# A nanobody at the helix ends of a bacterial nucleotidyltransferase

A tryptophan near the end of a helix was the most distinctive residue of this site on a bacterial nucleotidyltransferase. A short loop followed that helix, and residues from both ends of the target chain completed the surface.

Target sequence: MENRLKYKIHQYADAVQNFEESLSIDFNKYPEVVIDSLKSGRVQKFKFCVELLWKTIKIYLWEINGIDSKSPKIVVKDFFNLDNCSVQEYEKLIEMLNDRNKLSHIYSKEQFEEIYNRVVQTLPVFLKVKKVLL

Starting nanobody: QVQLVESGGGLVQAGGSLRLSCAASGFTFSKYAMRWYRQAPGKEREWVAAISSPRNRTYYADSVKGRFTISRDNAKNTVYLQMNSLKPEDTAVYYCNVYLNPPGIGILDYWGQGTQVTVSA

Folding the sequences together gives this model.
């Protein structure tokens, strides 16, 4: 139990660091076809972070509070109700879960860019959750 | 500092009842789940029951369901284990437990010294 949670926290922290590093790349140095690949890479890292975020919080809530939250949105809601984040951070986390789900069904560049523009603004919430877990 | 002190153990005949208490200090009791474990001689420590915080949801090992009840009193910083219909196989040292997340250290488990429960045939 304790070892499982510590392992998940490290997996989450590593994923957040990889996502953060991808956001530091200066797109102005690259042709458009390379930029398209870099954007896809950021989105893939975002998806990975979201999956690890709610799975890690689920284990955390069970270990710390004894709460068995059954689904990703319930996990995030219980995390907020236990005063681990602000209402603004909670609303952002819900939006991030919705965006992760939408990414599985994107068929147009326009849909991708709409979600992408939100994805690049998510790092502060990932870091806040990391700080709570550590 | 974090302290957990179990009490209420003793010798009892099969079919009897005991109520264990665990007094907690050194942390904000009402924010954390509390758990009971037990360890019989020559066996590994096994989980018995848990009570969440908030909402006081309760969880039990299959071997004790319907016989044991976990409860808590946040005003007294105390968790209880009511043990009914006791069997000789319930003989063990009973421990209470909490997991905390101290700043700068990470998640740690804390345990009491335990209280002996002996159930005679």
């Amino acid at each position: 139990m304790e070892n499982r949670l510590k392992y998940k926290i490290h997996q989450y922290a590593d994923a957040v660091q990889n996502f953060e590093e991808s956001l530091s790349i200066d797109f102005n140095k690259y042709p458009e076809v390379v930029i398209d690949s870099l954007k896809s890479g950021r989105v893939q890292k975002f998806k990975f972070c979201v999956e690890l975020l709610w799975k890690t919080i689920k284990i955390y809530l069970w270990e710390i509070n004894g709460i068995d939250s059954k689904s990703p949105k319930i996990v995030v809601k219980d995390f907020f109700n236990l005063d681990n984040c602000s209402v603004q951070e909670y609303e952002k986390l819900i939006e991030m879960l919705n965006d992760r789900n939408k990414l599985s069904h994107i068929y147009s560049k326009e849909q991708f860019e709409e979600i992408y523009n939100r994805v690049v603004q998510t790092l502060p919430v990932f870091l806040k959750v990391k700080k709570v877990l550590l | 500092q974090v302290q957990l002190v179990e009490s209420g153990g003793g010798l009892v005949q099969a079919g009897g009842s005991l109520r264990l208490s665990c007094a907690a200090s050194g942390f904000t009791f009402s924010k954390y789940a509390m758990r009971w474990y037990r360890q019989a001689p020559g066996k590994e420590r096994e989980w018995v029951a848990a009570i969440s915080s908030p909402r006081n949801r309760t969880y039990y090992a299959d071997s004790v369901k319907g016989r044991f009840t976990i409860s808590r009193d946040n005003a007294k910083n105390t968790v209880y284990l009511q043990m009914n219909s006791l069997k000789p196989e319930d003989t063990a040292v009973y421990y209470c437990n909490v997991y905390l997340n101290p700043p700068g250290i990470g998640i740690l488990d804390y345990w009491g010294q335990g209280t002996q429960v002996t159930v005679s045939a």

Residues are numbered sequentially along each chain, not by an antibody convention. All structures and binding changes described here were predicted by computation, and none was measured. Each trial was compared with the template, meaning the best design up to that point.

## The target's helix end and adjoining loop

Trial 1, S52T/S53Y in CDR2, was predicted to be strongly deleterious. In the template, binder S52 rested against target G66, and binder S53 hydrogen-bonded to target N65, including a link between their backbones. The variant could not be placed reliably on the target. Larger side chains may have crowded this close approach, though neither substitution was tested alone.

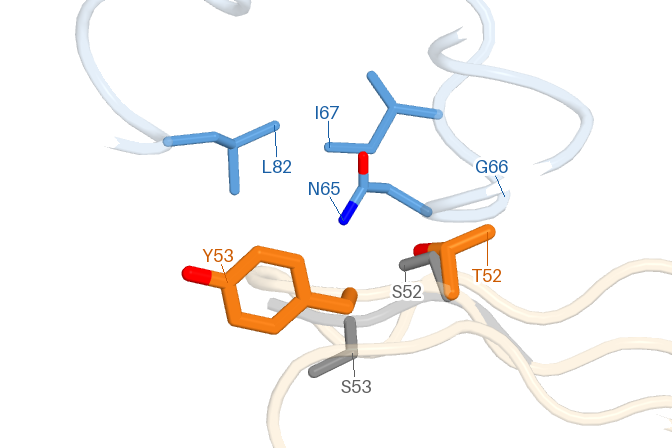
S52T/S53Y overlaid on the template's pose near target N65, G66 and I67, with old side chains gray, new ones orange and target residues blue. Each close-up shows one of several predicted models, with close polar atoms joined by dashes; the text follows the consensus of the predictions, so the two can differ.

Trial 2, S53A/Y99L, was predicted to be beneficial and became the template. Binder A53 kept the backbone-to-backbone bond with target N65. In CDR3, Y99 had lain against target E2, whereas L99 settled onto target E63 and I64. Binder P54 gained contact with target I67, while binder I107 lost target I64. Leucine may have fitted the helix end better, but the gain belonged to the pair.

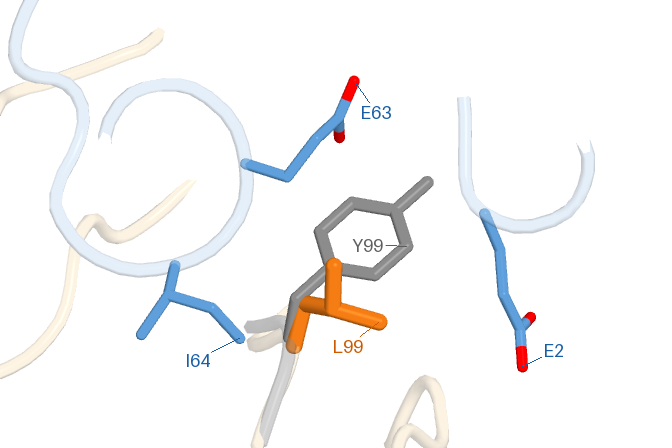
Y99L beside target E2, E63 and I64.

Trial 3 introduced A33K/R35L in CDR1 and was predicted to be highly deleterious. Binder A33 had touched target N65 and shared a backbone hydrogen bond with target I64, while binder R35 had bonded to the backbone of target W62 and E63. No dependable binding geometry emerged. Arginine suits the free carbonyls at a helix's C-terminal end, and a leucine side chain cannot replace those bonds, although the lysine could also have been responsible.

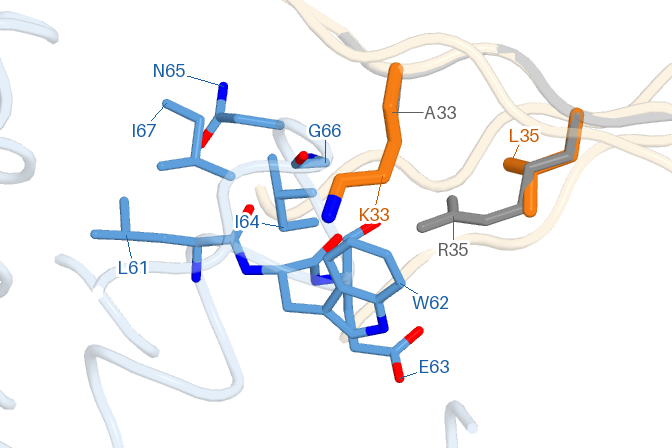
A33K/R35L superimposed on the template's pose along target L61 through I67.

## CDR3 and the target's C-terminus

In trial 4, L99P/N101G was predicted to be severely deleterious. Binder L99 had covered target E63 and I64, and binder N101 had hydrogen-bonded to target Y60 and the backbone of target V132. The variant's position on the target was uncertain. Proline restricts a backbone and glycine loosens it, so the pair may have distorted CDR3 as well as removing contacts.

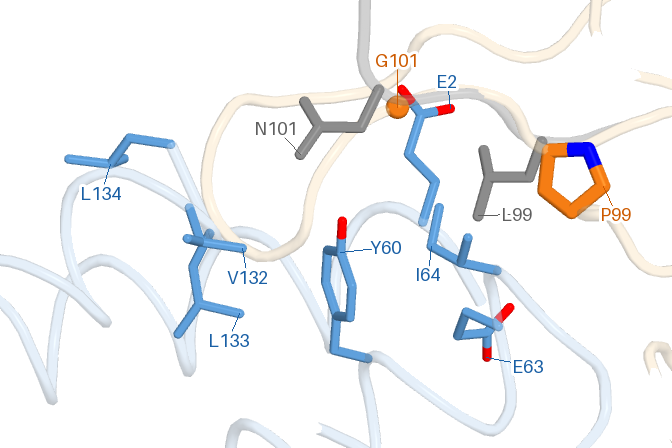
L99P/N101G laid onto the template's pose near target Y60, E63, I64 and V132.

Trial 5, P54V/I107Y, was predicted to be neutral, and the template was retained. Binder V54 touched target I67 as proline had. Binder I107 had met target L5 and Y60, with a hydrogen bond from its backbone to target K6. Tyrosine lost that bond but extended the packing to target I9, I64 and L133, also bonding to the L133 backbone. Elsewhere, binder K31 gained a salt bridge with target D83. The contacts did not explain why this broader interface brought no advantage.

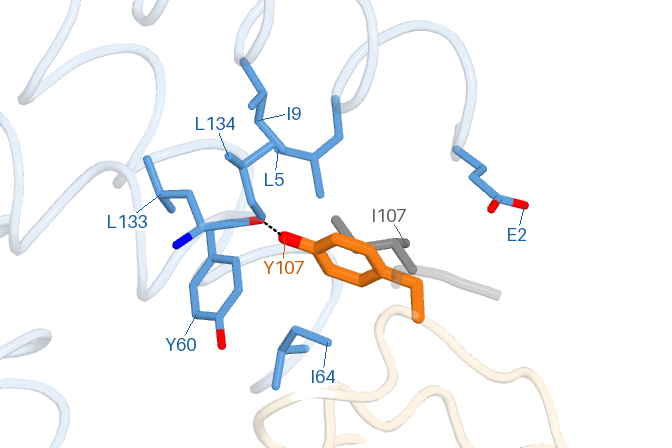
I107Y among target L5, I9, Y60, I64 and L133.

The single substitution of trial 6, N101H, was predicted to be beneficial and was carried forward. Histidine preserved the hydrogen bond to target Y60, added packing against target Y60 and L133, and bonded to the backbone of target L133 and L134 in place of V132. Its ring probably suited this partly nonpolar spot by offering a flat surface while retaining polar atoms.

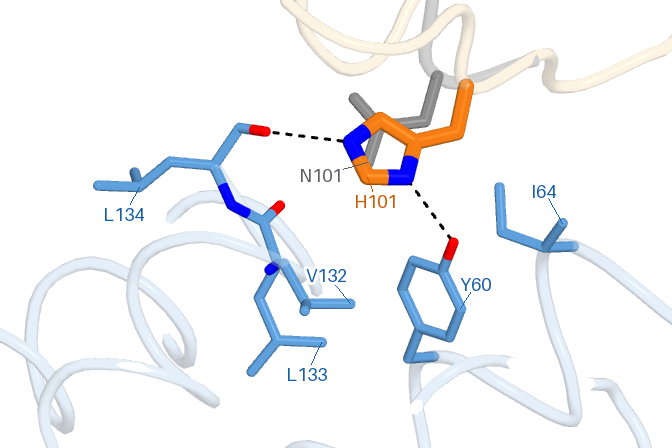
N101H with target Y60, V132, L133 and L134.

## Around target W62 and N65

Trial 7, A33D/Y59F, was predicted to be strongly deleterious. Binder A33 had sat against target I64 and N65, and binder Y59 against target W62. No trustworthy complex was obtained. A carboxylate near the helix-end carbonyls could have been unfavorable, but its effect could not be separated from the loss of the tyrosine hydroxyl.

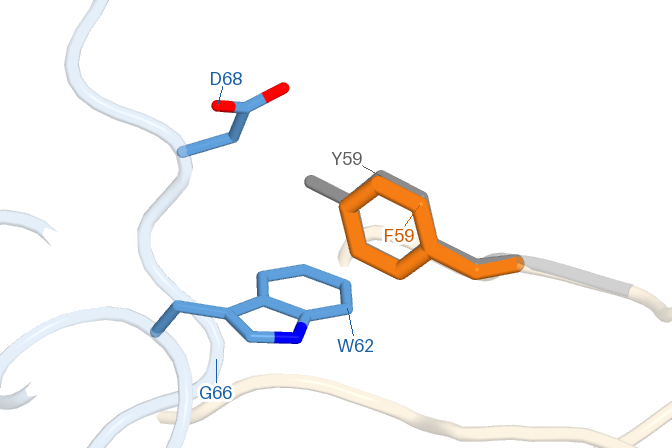
Y59F overlaid on the template's pose beside target W62, G66 and D68.

For trial 8, R35G/A53Y was predicted to be very deleterious. The template used binder R35 to engage target W62 and E63, and the backbone of binder A53 to hold target N65. The variant had no well-defined placement. As in trials 3 and 1, removing the arginine or putting tyrosine at 53 accompanied a large loss, so either might have caused it.

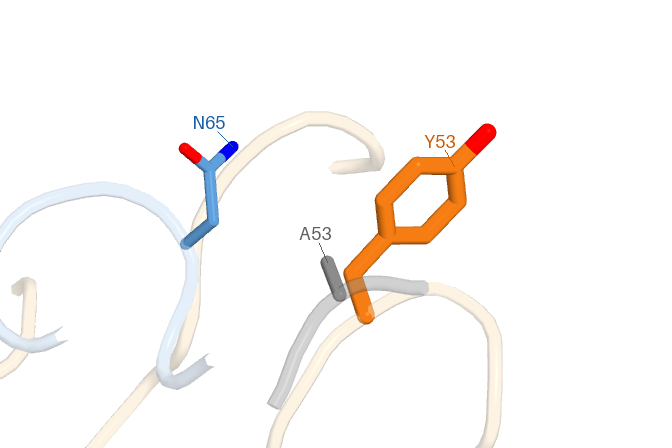
A53Y superimposed on the template's pose next to target N65.

## Target E2 and the neighboring helix face

Trial 9, L108K/D109T in CDR3, was predicted to be beneficial and supplied the next template. Binder D109 had held a negative charge close to target E2, whereas T109 hydrogen-bonded to that glutamate through its side chain and backbone. Binder L108 had made no lasting contact, and K108 only grazed target E2. Binder I107 gained packing on target Y60, and binder H101 lost its bond to target L133. Relief of charge repulsion was a plausible explanation, and either substitution could have contributed.

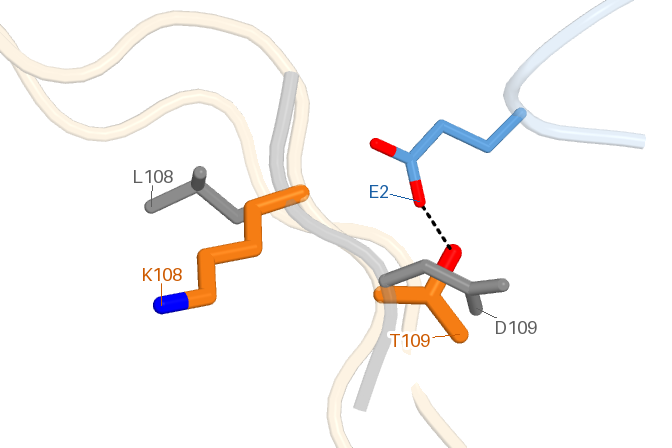
L108K/D109T near target E2.

Trial 10, P54S/L99F, was predicted to be highly deleterious. Binder P54 had touched target L82, but serine found no stable partner. Binder L99 had spanned target E2, E63 and I64, while phenylalanine reached only E63. Binder T109 also lost its backbone bond to target E2, although binder A50 gained contact with target W62. A rigid aromatic ring may have fitted here less well than branched leucine.

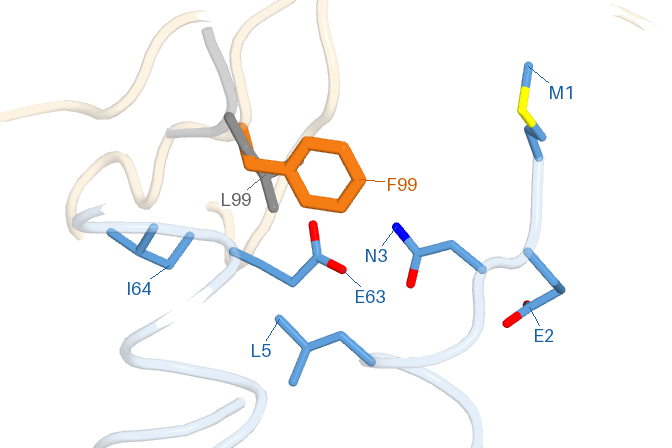
L99F with target E2, L5, E63 and I64.

In trial 11, Y59V alone was predicted to be deleterious. The binder's tyrosine had leaned on target W62, which valine scarcely reached. This suggested that the position needed enough length and surface to meet the indole ring.

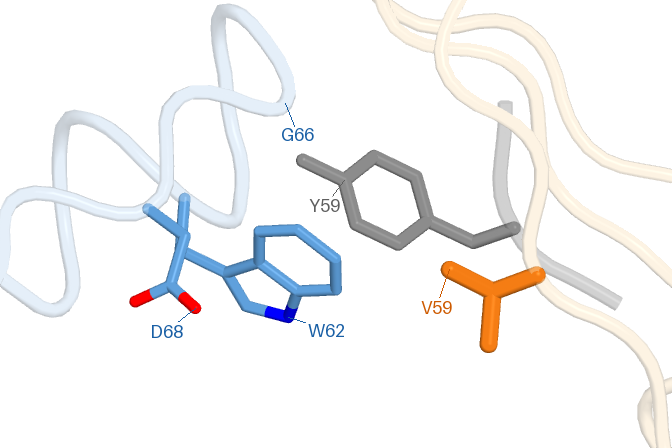
Y59V beside target W62, G66 and D68.

Trial 12 brought S52N/L99K, predicted to be severely deleterious. Binder N52 kept serine's contact with target G66 and added a hydrogen bond to its backbone. Binder K99 formed a salt bridge with target E63 but gave up leucine's packing on target E2 and I64. Among other shifts, binder P54 left target L82 and binder T109 lost its backbone bond to target E2. The new polar contacts apparently could not repay the lost packing and the cost of shedding water.

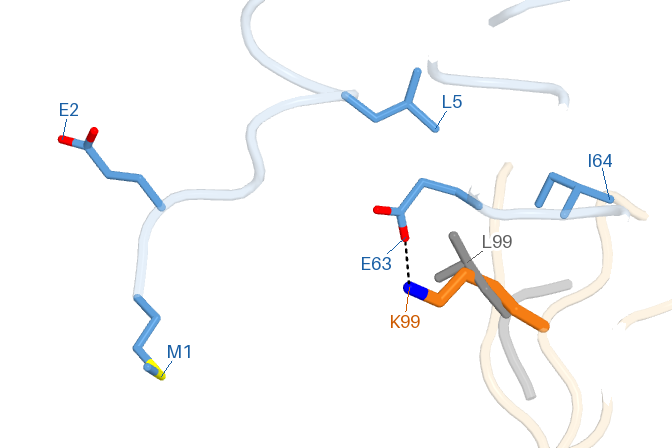
L99K near target E2, E63 and I64.

Trial 13, T109Q, was predicted to be neutral, so threonine stayed. Glutamine rested against target E2 without threonine's hydrogen bonds. Those bonds therefore seemed dispensable, and avoiding a negative charge here may have mattered more.

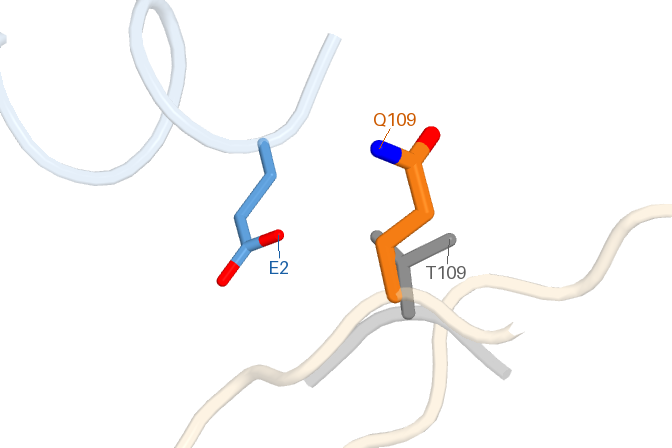
T109Q next to target E2.

## CDR1 and CDR3 around target I64

Trial 14, Y32H/I107N, was predicted to be strongly deleterious. Binder Y32 had covered target I64, and binder I107 had lain against target L5 and Y60. No reliable arrangement was found for the variant. Both substitutions put more polar groups against largely hydrophobic surface, a likely but unconfirmed cause.

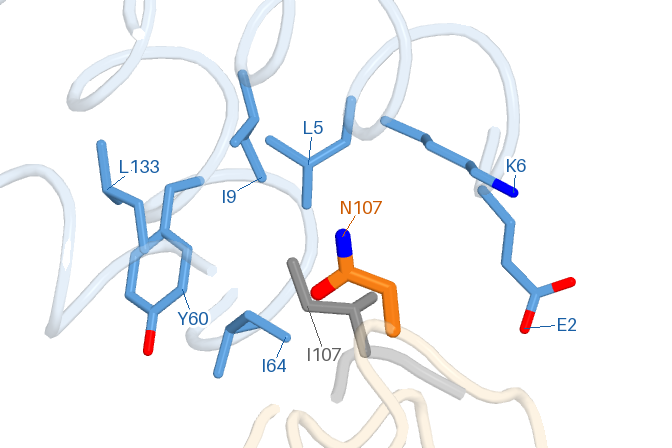
I107N laid onto the template's pose among target L5, K6, Y60 and I64.

In trial 15, A33F/T109S was predicted to be beneficial and was adopted. Binder F33 retained alanine's backbone bond to target I64 and contact with target N65, and spread onto target W62 and G66. Binder S109 kept a side-chain hydrogen bond to target E2 but not the backbone one. Binder R35 gained a salt bridge with target E63 while losing its packing there and its bond to target W62, and binder P54 lost target L82. The added aromatic packing may have driven the gain, although A33F was never isolated.

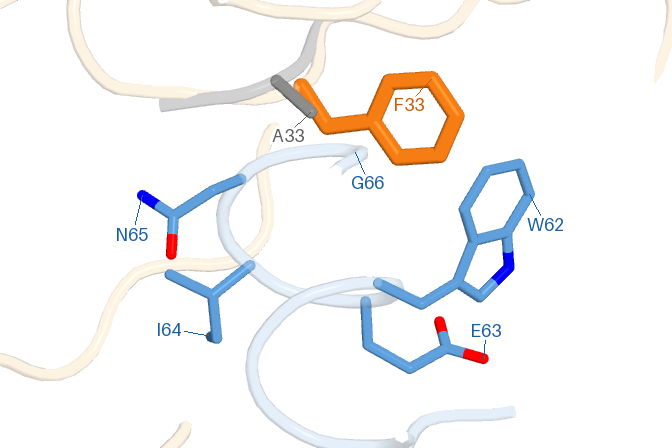
A33F against target W62, I64, N65 and G66.

## The whole interface

The best design came from trial 15 and carried A33F/S53A/Y99L/N101H/L108K/D109S relative to the start. Together, these substitutions were predicted to be strongly beneficial, and the interface was modelled with confidence.

Final nanobody: QVQLVESGGGLVQAGGSLRLSCAASGFTFSKYFMRWYRQAPGKEREWVAAISAPRNRTYYADSVKGRFTISRDNAKNTVYLQMNSLKPEDTAVYYCNVLLHPPGIGIKSYWGQGTQVTVSA

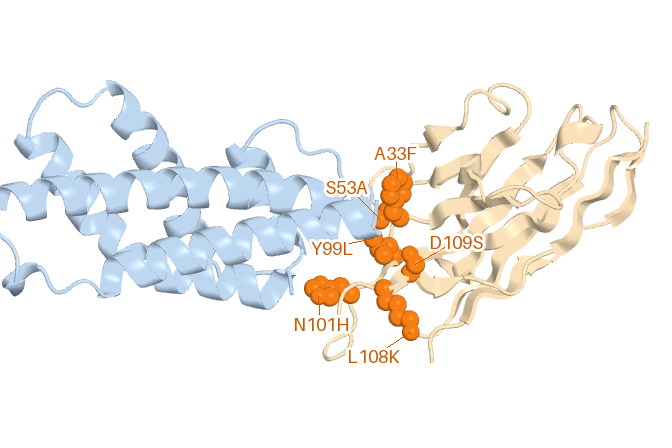
The final complex, with the target pale blue, the binder pale orange and side chains that differ from the start as orange spheres.

The predictions favored a binder whose backbone at 33 and 53 paired with target I64 and N65, supported by small side chains at binder 52 and 53 and arginine at 35 facing the helix end. They favored aromatic residues at binder 32, 33 and 59 around target I64 and W62, leucine at 99, and a large hydrophobic side chain at 107. Histidine at binder 101 suited target Y60 and the C-terminus, and an uncharged polar residue at 109 suited target E2.

The predictions disfavored shortening binder 59 to valine. With less certainty, because the substitutions came in pairs, they also disfavored charge at 33, loss of R35, bulk at 53, proline, lysine or an aromatic ring at 99, a small polar residue at 107, and an acid at 109.